LsrG is a bacterial enzyme that helps break down the quorum-sensing signal autoinducer 2. The site on it is a mostly helical patch, approached here by an antibody Fv with a heavy chain (HC) and a light chain (LC). Every structure and outcome below is computed, and none is measured.

Target: MYVVTVTFDVKGAFYDAFLRLVKKNASLSKEETGCRQFDVCTDNANNQVFLYEKYDSRQAFEHHLVTAHFFSFEQACIGKLDNKKVQCFEEIWPLQEE

Starting design: VH: EVQLVQSGAEVKKPGSSVKVSCKASGGTFSKYAFSWVRQAPGQGLEWMGVILIDFDVTNYAQKFQGRVTITADESTSTAYMELSSLRSEDTAVYYCARTKSSDIWINFGYWGQGTLVTVSS VL: NFMLTQPHSVSESPGKTVTISCTRSSGDIGFGFVQWYQQRPGSAPTTVIYENNKRPSGVPDRFSGSIDSSSNSASLTISGLKTEDEADYYCQSYDRSVKSPVFGGGTKLTVL

Predicted starting complex, target first:
């Protein structure tokens, strides 16, 4: 198991567009063979979005990074974020069944 | 199976433009990324740019930014690369290439036959 | 930006084994998935190895790929060399910092 969390602080003028883009990216990401979970959590009052992503392995996450939908999402966000924080975890409790 | 068939060789004068076509058959055209890669005589492979057709997104190598335009026509399953302000150093074989999966950087598994563009005065 | 460095040429006799190296100048070779392409004169490249060590359908198992973190390099190994293996070979990886593929300079394999 490989967990990735992402926190976006989104510029207010872009926030509604960002919600559409991140949900499209999430939907396509869940179609990836190695993606087990991809949750989009929103705090609309603060223009903040939190992603909880779960992959079969680090290699499955690396495959996610080279997908067309992820590249398209990144391109659309250039210059539109106040902050982006990515964290990756290999130690997960409770222990995930394979 | 997937085939990429490119337009024929061209001879161009410096300062002009060239537009090379790449017709795809087999598979779903819009689902995949199409890159253009050129090869000057006796030289290696040089990536020029990519189009993600379903997403209407392009990305160009910095060297070609401002001179290259990559487009696609879904109705004819054809990708295009146009290079403007041609110089003699643009003489090369131009390839279109598609990845084998929806990944855009892994395994350029399908290549066109190449199009020789010669730029001479 | 990183570069992939290959030897300019290698040669070996039929039936023998050759290894072509591909050294990454900065960053970890383990990031970016390494491909190997074969290009015969006058032809487009074809994939012989993808994702470091996987073979496409139809590529003989005498072609193999590996990566080595200690030397920060990838290798294409061709055993049981045949005259038909005479070609140019390119490694390719992905540079996420500039969102572009990176090709090695190519290696000319001669089968004597």
């Amino acid at each position: 198991m490989y967990v990735v969390t992402v926190t976006f602080d989104v510029k207010g003028a872009f926030y509604d567009a960002f919600l559409r883009l991140v949900k499209k990216n999430a939907s396509l990401s869940k179609e990836e063979t190695g993606c087990r979970q991809f949750d989009v959590c929103t705090d609309n009052a603060n223009n903040q979005v939190f992603l909880y992503e779960k992959y079969d392995s680090r290699q499955a996450f690396e495959h996610h990074l080279v997908t067309a939908h992820f590249f398209s999402f990144e391109q659309a966000c250039i210059g539109k974020l106040d902050n982006k924080k990515v964290q990756c975890f290999e130690e997960i409790w409770p222990l995930q069944e394979e | 199976e997937v085939q990429l068939v490119q337009s024929g060789a061209e001879v161009k004068k410096p300062g002009s433009s060239v537009k090379v076509s790449c017709k795809a058959s087999g598979g779903t055209f819009s689902k995949y990324a199409f890159s253009w890669v050129r090869q000057a005589p006796g030289q290696g492979l040089e990536w020029m740019g990519v189009i993600l057709i379903d997403f209407d997104v392009t990305n160009y190598a910095q060297k070609f930014q401002g001179r290259v335009t990559i487009t696609a026509d879904e109705s004819t399953s054809t990708a295009y690369m146009e290079l403007s302000s041609l110089r003699s150093e643009d003489t090369a074989v131009y390839y279109c290439a598609r990845t084998k999966s929806s990944d855009i950087w892994i395994n350029f598994g399908y290549w066109g036959q190449g199009t020789l563009v010669t730029v001479s005065s | 930006n990183f570069m992939l460095t290959q030897p300019h040429s290698v040669s070996e006799s039929p039936g023998k084994t050759v290894t072509i190296s591909c050294t990454r100048s900065s960053g970890d070779i383990g990031f970016g998935f390494v491909q190997w392409y074969q290009q015969r004169p006058g032809s487009a490249p074809t994939t012989v190895i993808y994702e470091n060590n996987k073979r496409p359908s139809g590529v003989p198992d005498r072609f193999s790929g590996s990566i080595d973190s200690s030397s920060n390099s990838a290798s294409l190994t061709i055993s049981g060399l045949k005259t038909e293996d005479e070609a140019d070979y390119y490694c390719q990886s992905y540079d996420r910092s500039v969102k572009s593929p990176v090709f090695g300079g190519g290696t000319k394999l001669t089968v004597l």

Numbering is sequential along each chain. Binder residues carry HC or LC, and residues without a prefix belong to the target.

## Design 1

Q: Is HC phenylalanine 55 to tryptophan, with LC arginine 96 to valine, worth pursuing?

A: Not for predicted binding, which is about unchanged. The larger ring keeps Ala68, His69 and Ser72 and reaches Lys24 and Leu28. LC Val96 gives up Leu65 and a salt bridge to Glu74, so gain and loss may cancel.

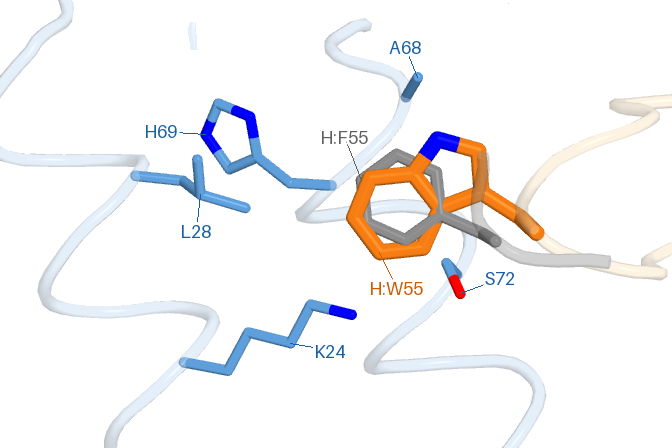
HC phenylalanine 55 to tryptophan near Lys24, Leu28 and His69, with the old side chain gray, the new one orange and target residues blue. Here and below, any dashes link polar atoms that lie close in one sampled model; only those that persist from model to model count as bonds in the text.

## Design 2

Q: Does HC valine 57 to tyrosine make the association less stable?

A: Yes, predicted stability falls. Tyrosine keeps valine's contacts with Phe71 and Gln75 but loses Ser72, perhaps because the ring fits less snugly against the helix.

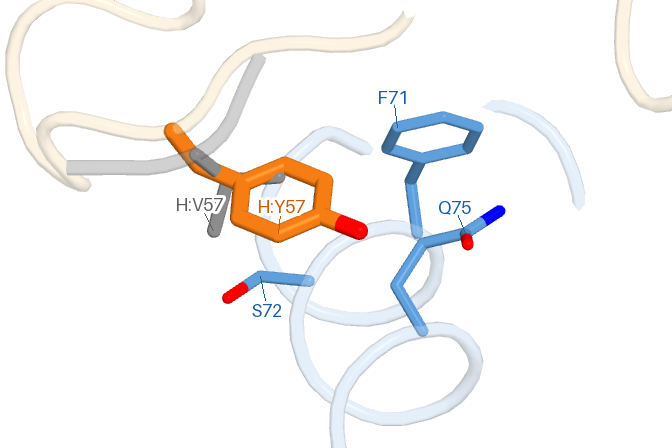
HC valine 57 to tyrosine beside Phe71, Ser72 and Gln75.

## Design 3

Q: Could HC phenylalanine 55 to tyrosine, with LC arginine 96 to lysine, cost some grip?

A: No, the modelled grip stays much as before. Tyrosine covers the same residues as phenylalanine. Lysine only grazes Leu65 and drops the Glu74 salt bridge, suggesting that this particular bridge is dispensable.

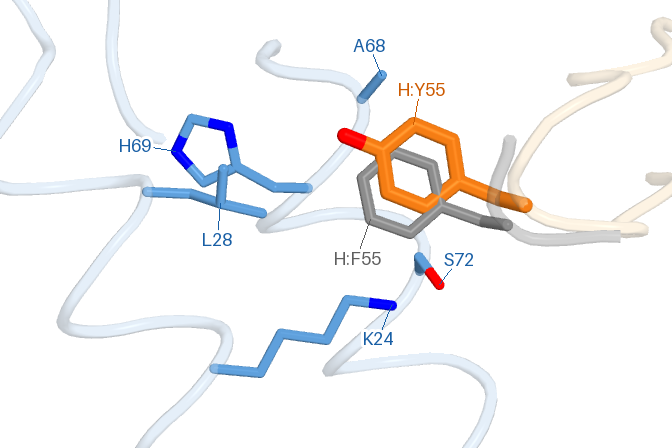
HC phenylalanine 55 to tyrosine near Ala68, His69 and Ser72.

## Design 4

Q: With HC valine 57 to glutamine, LC phenylalanine 33 to histidine and LC arginine 96 to leucine, is binding less or more avid?

A: About equally avid, by prediction. Glutamine trades packing against Phe71 and Gln75 for a hydrogen bond to Ser72. Histidine keeps Glu62 but loses Gln59 and His63, while leucine holds Leu65 without the salt bridge.

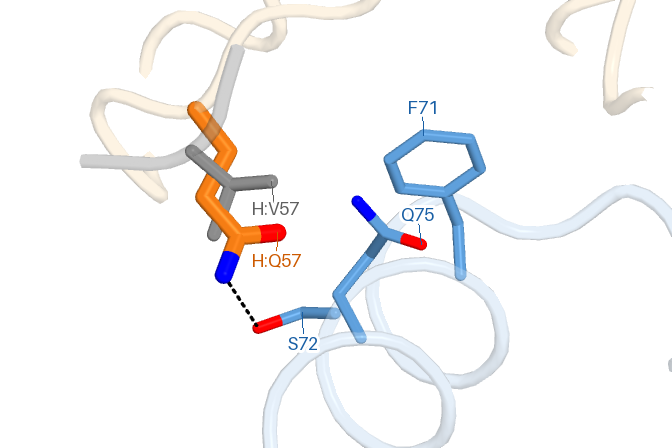
HC valine 57 to glutamine beside Phe71, Ser72 and Gln75.

## Design 5

Q: Does HC asparagine 59 to leucine make a better binder?

A: No, it is predicted to be much the same. Both side chains rest against Phe71, and a more hydrophobic one seems to add little.

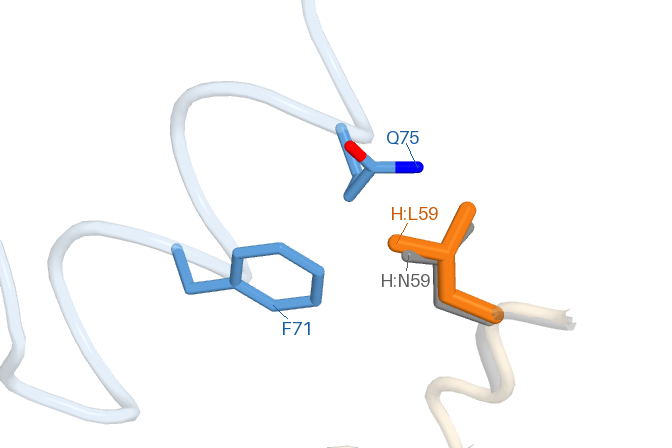
HC asparagine 59 to leucine near Phe71 and Gln75.

## Design 6

Q: Is HC threonine 58 to phenylalanine worth pursuing?

A: Not for binding, where the prediction hardly moves. A glancing contact with Gln75 becomes a hydrogen bond from the binder's backbone, which makes no direct use of the ring. The starting design remains the best so far.

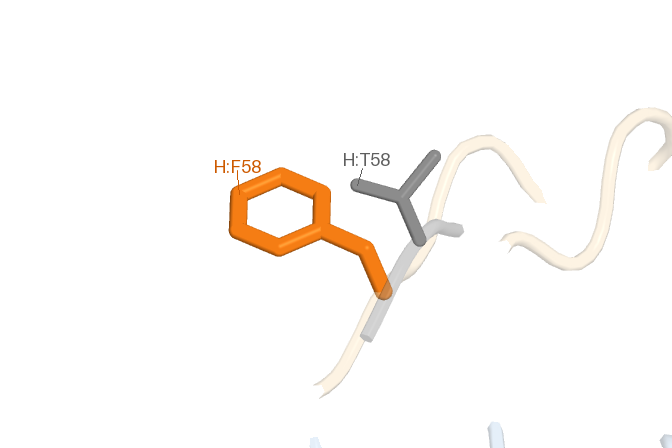
HC threonine 58 to phenylalanine, with no target residue close enough to draw.

## Design 7

Q: Does HC tryptophan 105 to valine destabilize the association?

A: No, it is predicted to become more stable. Tryptophan lies against Val66 and Phe71, whereas valine makes a backbone-to-backbone hydrogen bond with Val66 and touches Ala68. Gln75 also gains contacts with HC Thr58 and LC Lys99, so the smaller residue may let the loops settle differently. This substitution is carried forward.

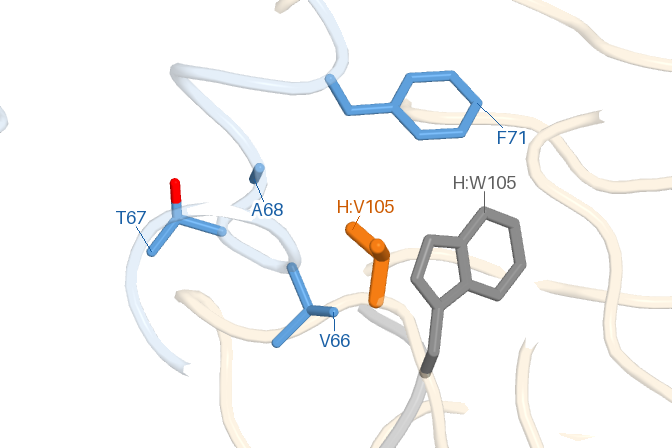
HC tryptophan 105 to valine near Val66, Ala68 and Phe71.

## Design 8

Q: Could HC aspartate 103 to glutamate, LC phenylalanine 31 to threonine and LC lysine 99 to arginine loosen the grip?

A: No, the predicted grip tightens. The longer glutamate reaches Thr67 and keeps a backbone bond to Ala68. Arginine, with more hydrogen-bond donors, retains lysine's Glu74 salt bridge and adds a bond to Gln75. Threonine largely gives up the ring's contacts with Arg58 and Glu62. All three are kept, though none can be credited alone.

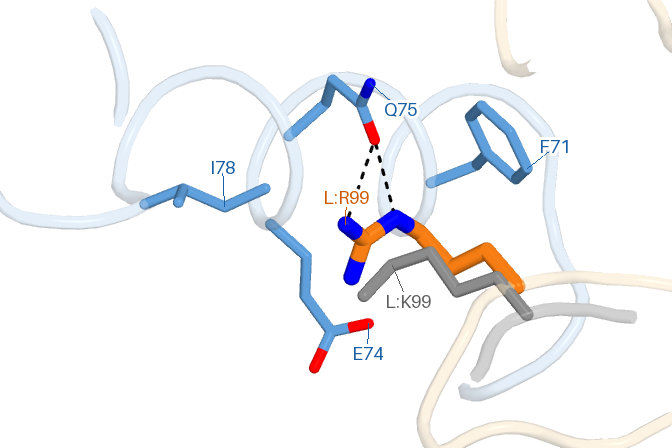
LC lysine 99 to arginine beside Phe71, Glu74 and Gln75.

## Design 9

Q: Does the HC isoleucine 106 to tyrosine variant bind less or more avidly than the best design so far?

A: Less avidly, in the model. Tyrosine leaves Val66 for Phe71, and packing is lost between HC Val105 and Thr67 and between LC Arg99 and Glu74. The ring probably crowds its neighbors.

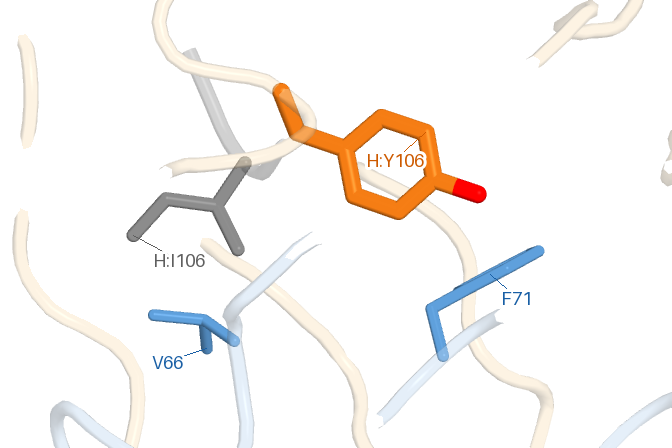
HC isoleucine 106 to tyrosine near Val66 and Phe71.

## Design 10

Q: Does LC arginine 99 to valine improve the binder?

A: No, it is predicted to be far worse. Valine still touches Phe71 but loses Glu74 and Gln75. A short, uncharged side chain can supply neither the salt bridge nor the hydrogen bond, which likely explains the drop.

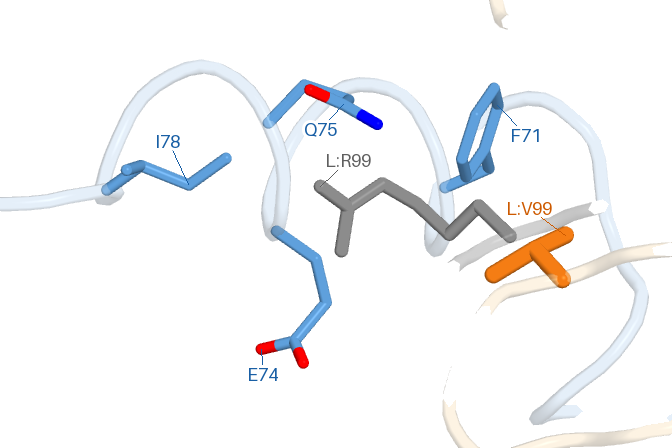
LC arginine 99 to valine beside Phe71, Glu74 and Gln75.

## Design 11

Q: Is LC tyrosine 94 to valine, with LC arginine 96 to glutamate, worth pursuing?

A: No, predicted binding is far worse. LC Val94 loses Val66, LC Glu96 loses Leu65 and Glu74, and contacts elsewhere slip too. Earlier designs tolerate replacing LC Arg96, so the missing tyrosine or repulsion from Glu74 may be responsible.

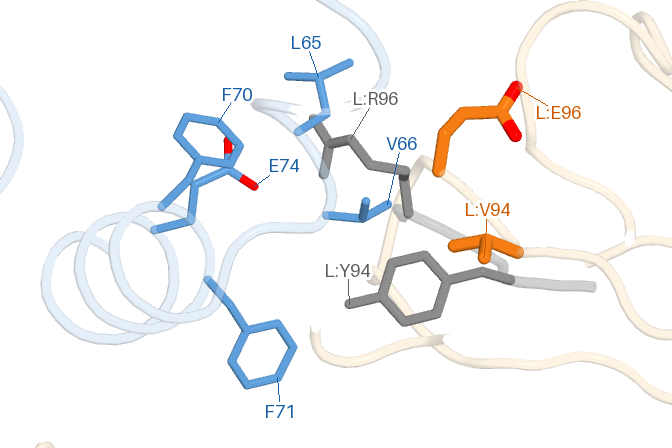
LC tyrosine 94 to valine and LC arginine 96 to glutamate near Leu65, Val66 and Glu74.

## Design 12

Q: Does HC valine 105 to tryptophan, with HC asparagine 107 to valine, make the association less stable?

A: No, computed stability rises, and both are carried forward. The returning tryptophan sheds Thr67 and Ala68 but keeps Phe71 and the Val66 backbone bond, which evidently does not require valine. LC Arg99 gains a hydrogen bond to Phe71's backbone, while LC Thr31 meets Glu62 and LC Phe33 meets Gln59. HC position 107 has no lasting target contact before or after, so any effect is presumably indirect, perhaps through loop shape.

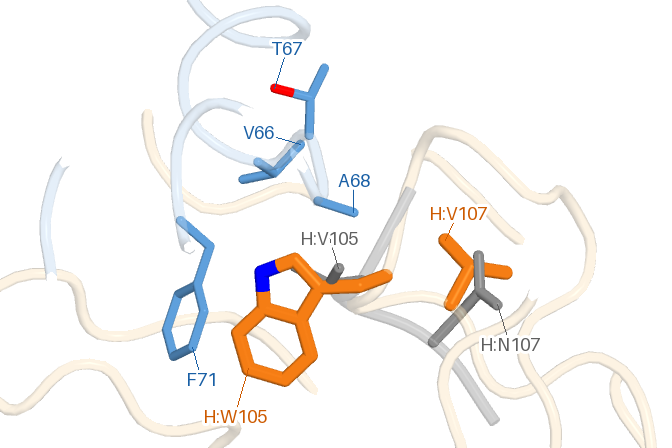
HC valine 105 to tryptophan and HC asparagine 107 to valine, with Val66 and Phe71.

## Design 13

Q: Could LC threonine 31 to alanine cost some grip?

A: No, the expected grip is about the same. Alanine merely brushes Glu62, and LC Glu51 loses its hydrogen bond to His63. Neither contact appears essential.

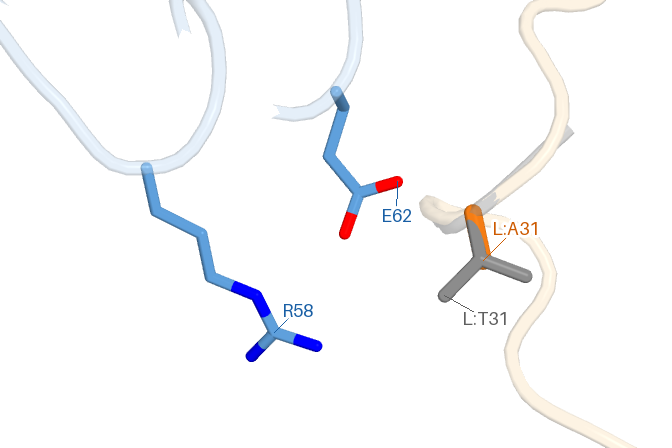
LC threonine 31 to alanine near Arg58 and Glu62.

## Design 14

Q: With HC glutamate 103 to aspartate, LC threonine 31 to valine and LC arginine 96 to lysine, is binding less or more avid?

A: Less avid, by prediction. The shorter aspartate loses Thr67, valine keeps Glu62, and lysine moves the salt bridge from Glu74 to Glu62. Losing Thr67 is a plausible cause, but it is not tested alone.

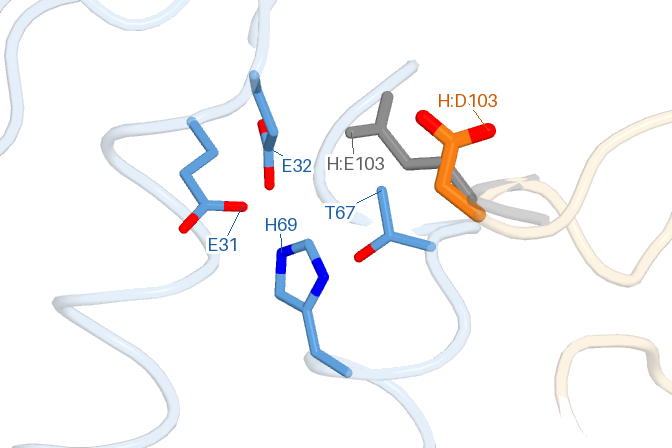
HC glutamate 103 to aspartate near Glu32, Thr67 and His69.

## Design 15

Q: Do HC leucine 52 to arginine, LC glutamate 51 to leucine and LC arginine 99 to methionine make a better binder?

A: No, a worse one in the model. HC Arg52 loses Phe71, and LC Leu51 cannot hydrogen-bond to His63. Methionine preserves arginine's packing but none of its polar bonds. Any of these losses could contribute.

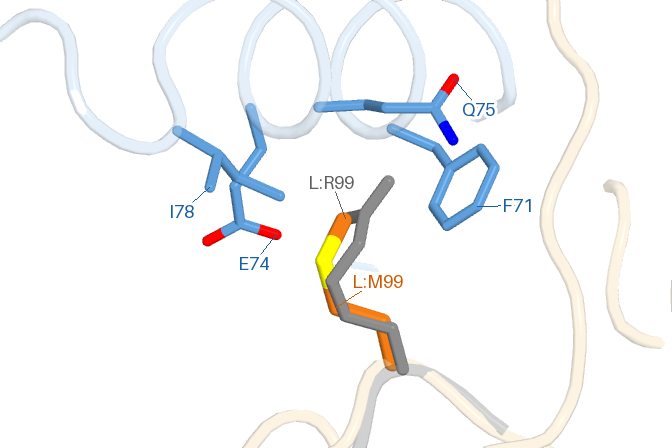
LC arginine 99 to methionine beside Phe71, Glu74 and Gln75.

## Design 16

Q: Are LC threonine 31 to serine, LC phenylalanine 33 to leucine and LC arginine 99 to lysine worth pursuing together?

A: No, predicted binding is worse. Serine only skims Arg58 and Glu62, and leucine keeps just His63 from the ring's broad footprint. Lysine retains the Glu74 salt bridge but loses the hydrogen bonds to Phe71 and Gln75. Their effects cannot be separated.

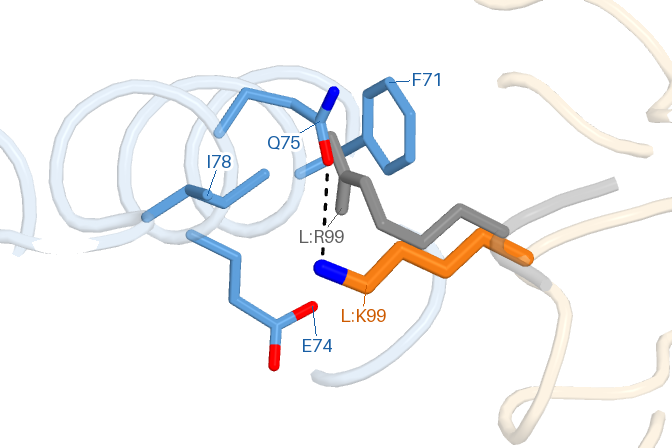
LC arginine 99 to lysine beside Phe71, Glu74 and Gln75.

## Design 17

Q: Does LC lysine 54 to glutamate destabilize the association?

A: No, predicted stability is about the same. Neither residue steadily touches the target, which probably explains why reversing the charge matters little.

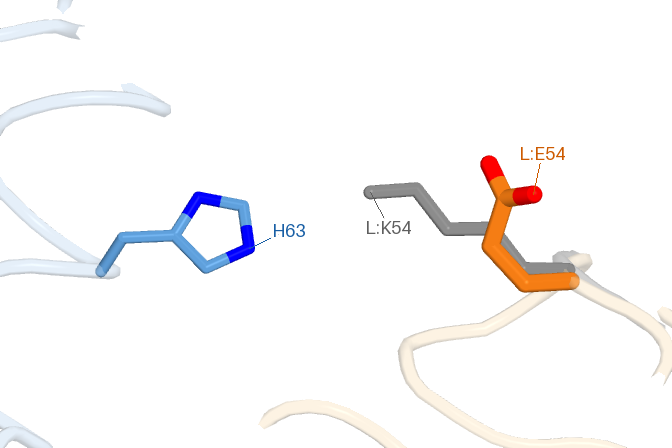
LC lysine 54 to glutamate, with His63.

## Design 18

Q: Could HC phenylalanine 55 to arginine, with HC serine 102 to tryptophan, cost some grip?

A: Yes, the modelled grip loosens greatly, and the binder shifts position. Arginine abandons the ring's patch of Lys24, Leu28, Ala68, His69 and Ser72, and tryptophan loses serine's faint contact with Ala68. Lost aromatic packing, added bulk or both may be responsible.

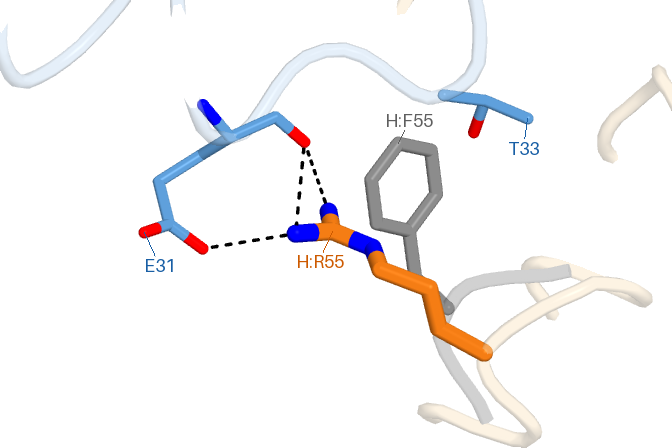
HC phenylalanine 55 to arginine near Glu31 and Thr33, with the old binder laid onto the new pose.

## What this target wants

Design 12 is the best overall, with a confidently modelled interface and far better predicted binding than the start. It carries HC Glu103, HC Val107, LC Thr31 and LC Arg99, with HC Trp105 restored.

Final design: VH: EVQLVQSGAEVKKPGSSVKVSCKASGGTFSKYAFSWVRQAPGQGLEWMGVILIDFDVTNYAQKFQGRVTITADESTSTAYMELSSLRSEDTAVYYCARTKSSEIWIVFGYWGQGTLVTVSS VL: NFMLTQPHSVSESPGKTVTISCTRSSGDIGTGFVQWYQQRPGSAPTTVIYENNKRPSGVPDRFSGSIDSSSNSASLTISGLKTEDEADYYCQSYDRSVRSPVFGGGTKLTVL

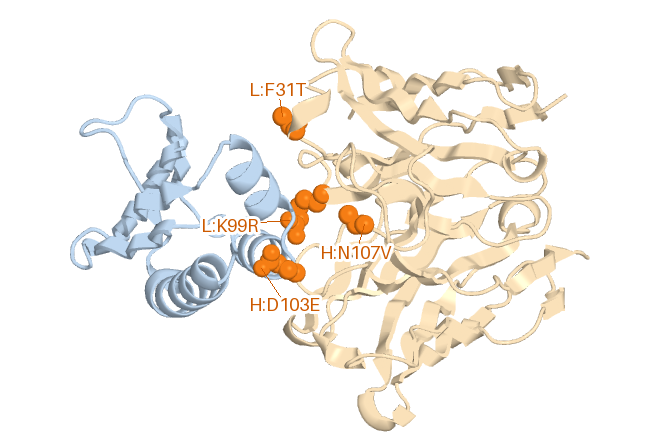
The final complex, with the target pale blue, the binder pale orange and side chains that differ from the start as orange spheres.

Most clearly, the predictions favor LC Arg99, a long, positive side chain that engages Phe71, Glu74 and Gln75 together. They also favor an aromatic ring at HC 55, compact HC Val57, and hydrophobic cover for Val66 from HC Ile106, LC Tyr94 and LC Phe33. HC Leu52 and HC Trp105 lie against Phe71, while backbone bonds from HC Glu103 and HC Trp105 hold Ala68 and Val66.

There is latitude at HC 58 and 59 and at LC 31 and 54. The predictions argue against tyrosine at HC 57 or 106 and a short hydrophobic residue at LC 99. Arginine at HC 55, bulk at HC 102, valine at LC 94 and an acid at LC 96 also look risky, though that evidence comes only from combined substitutions.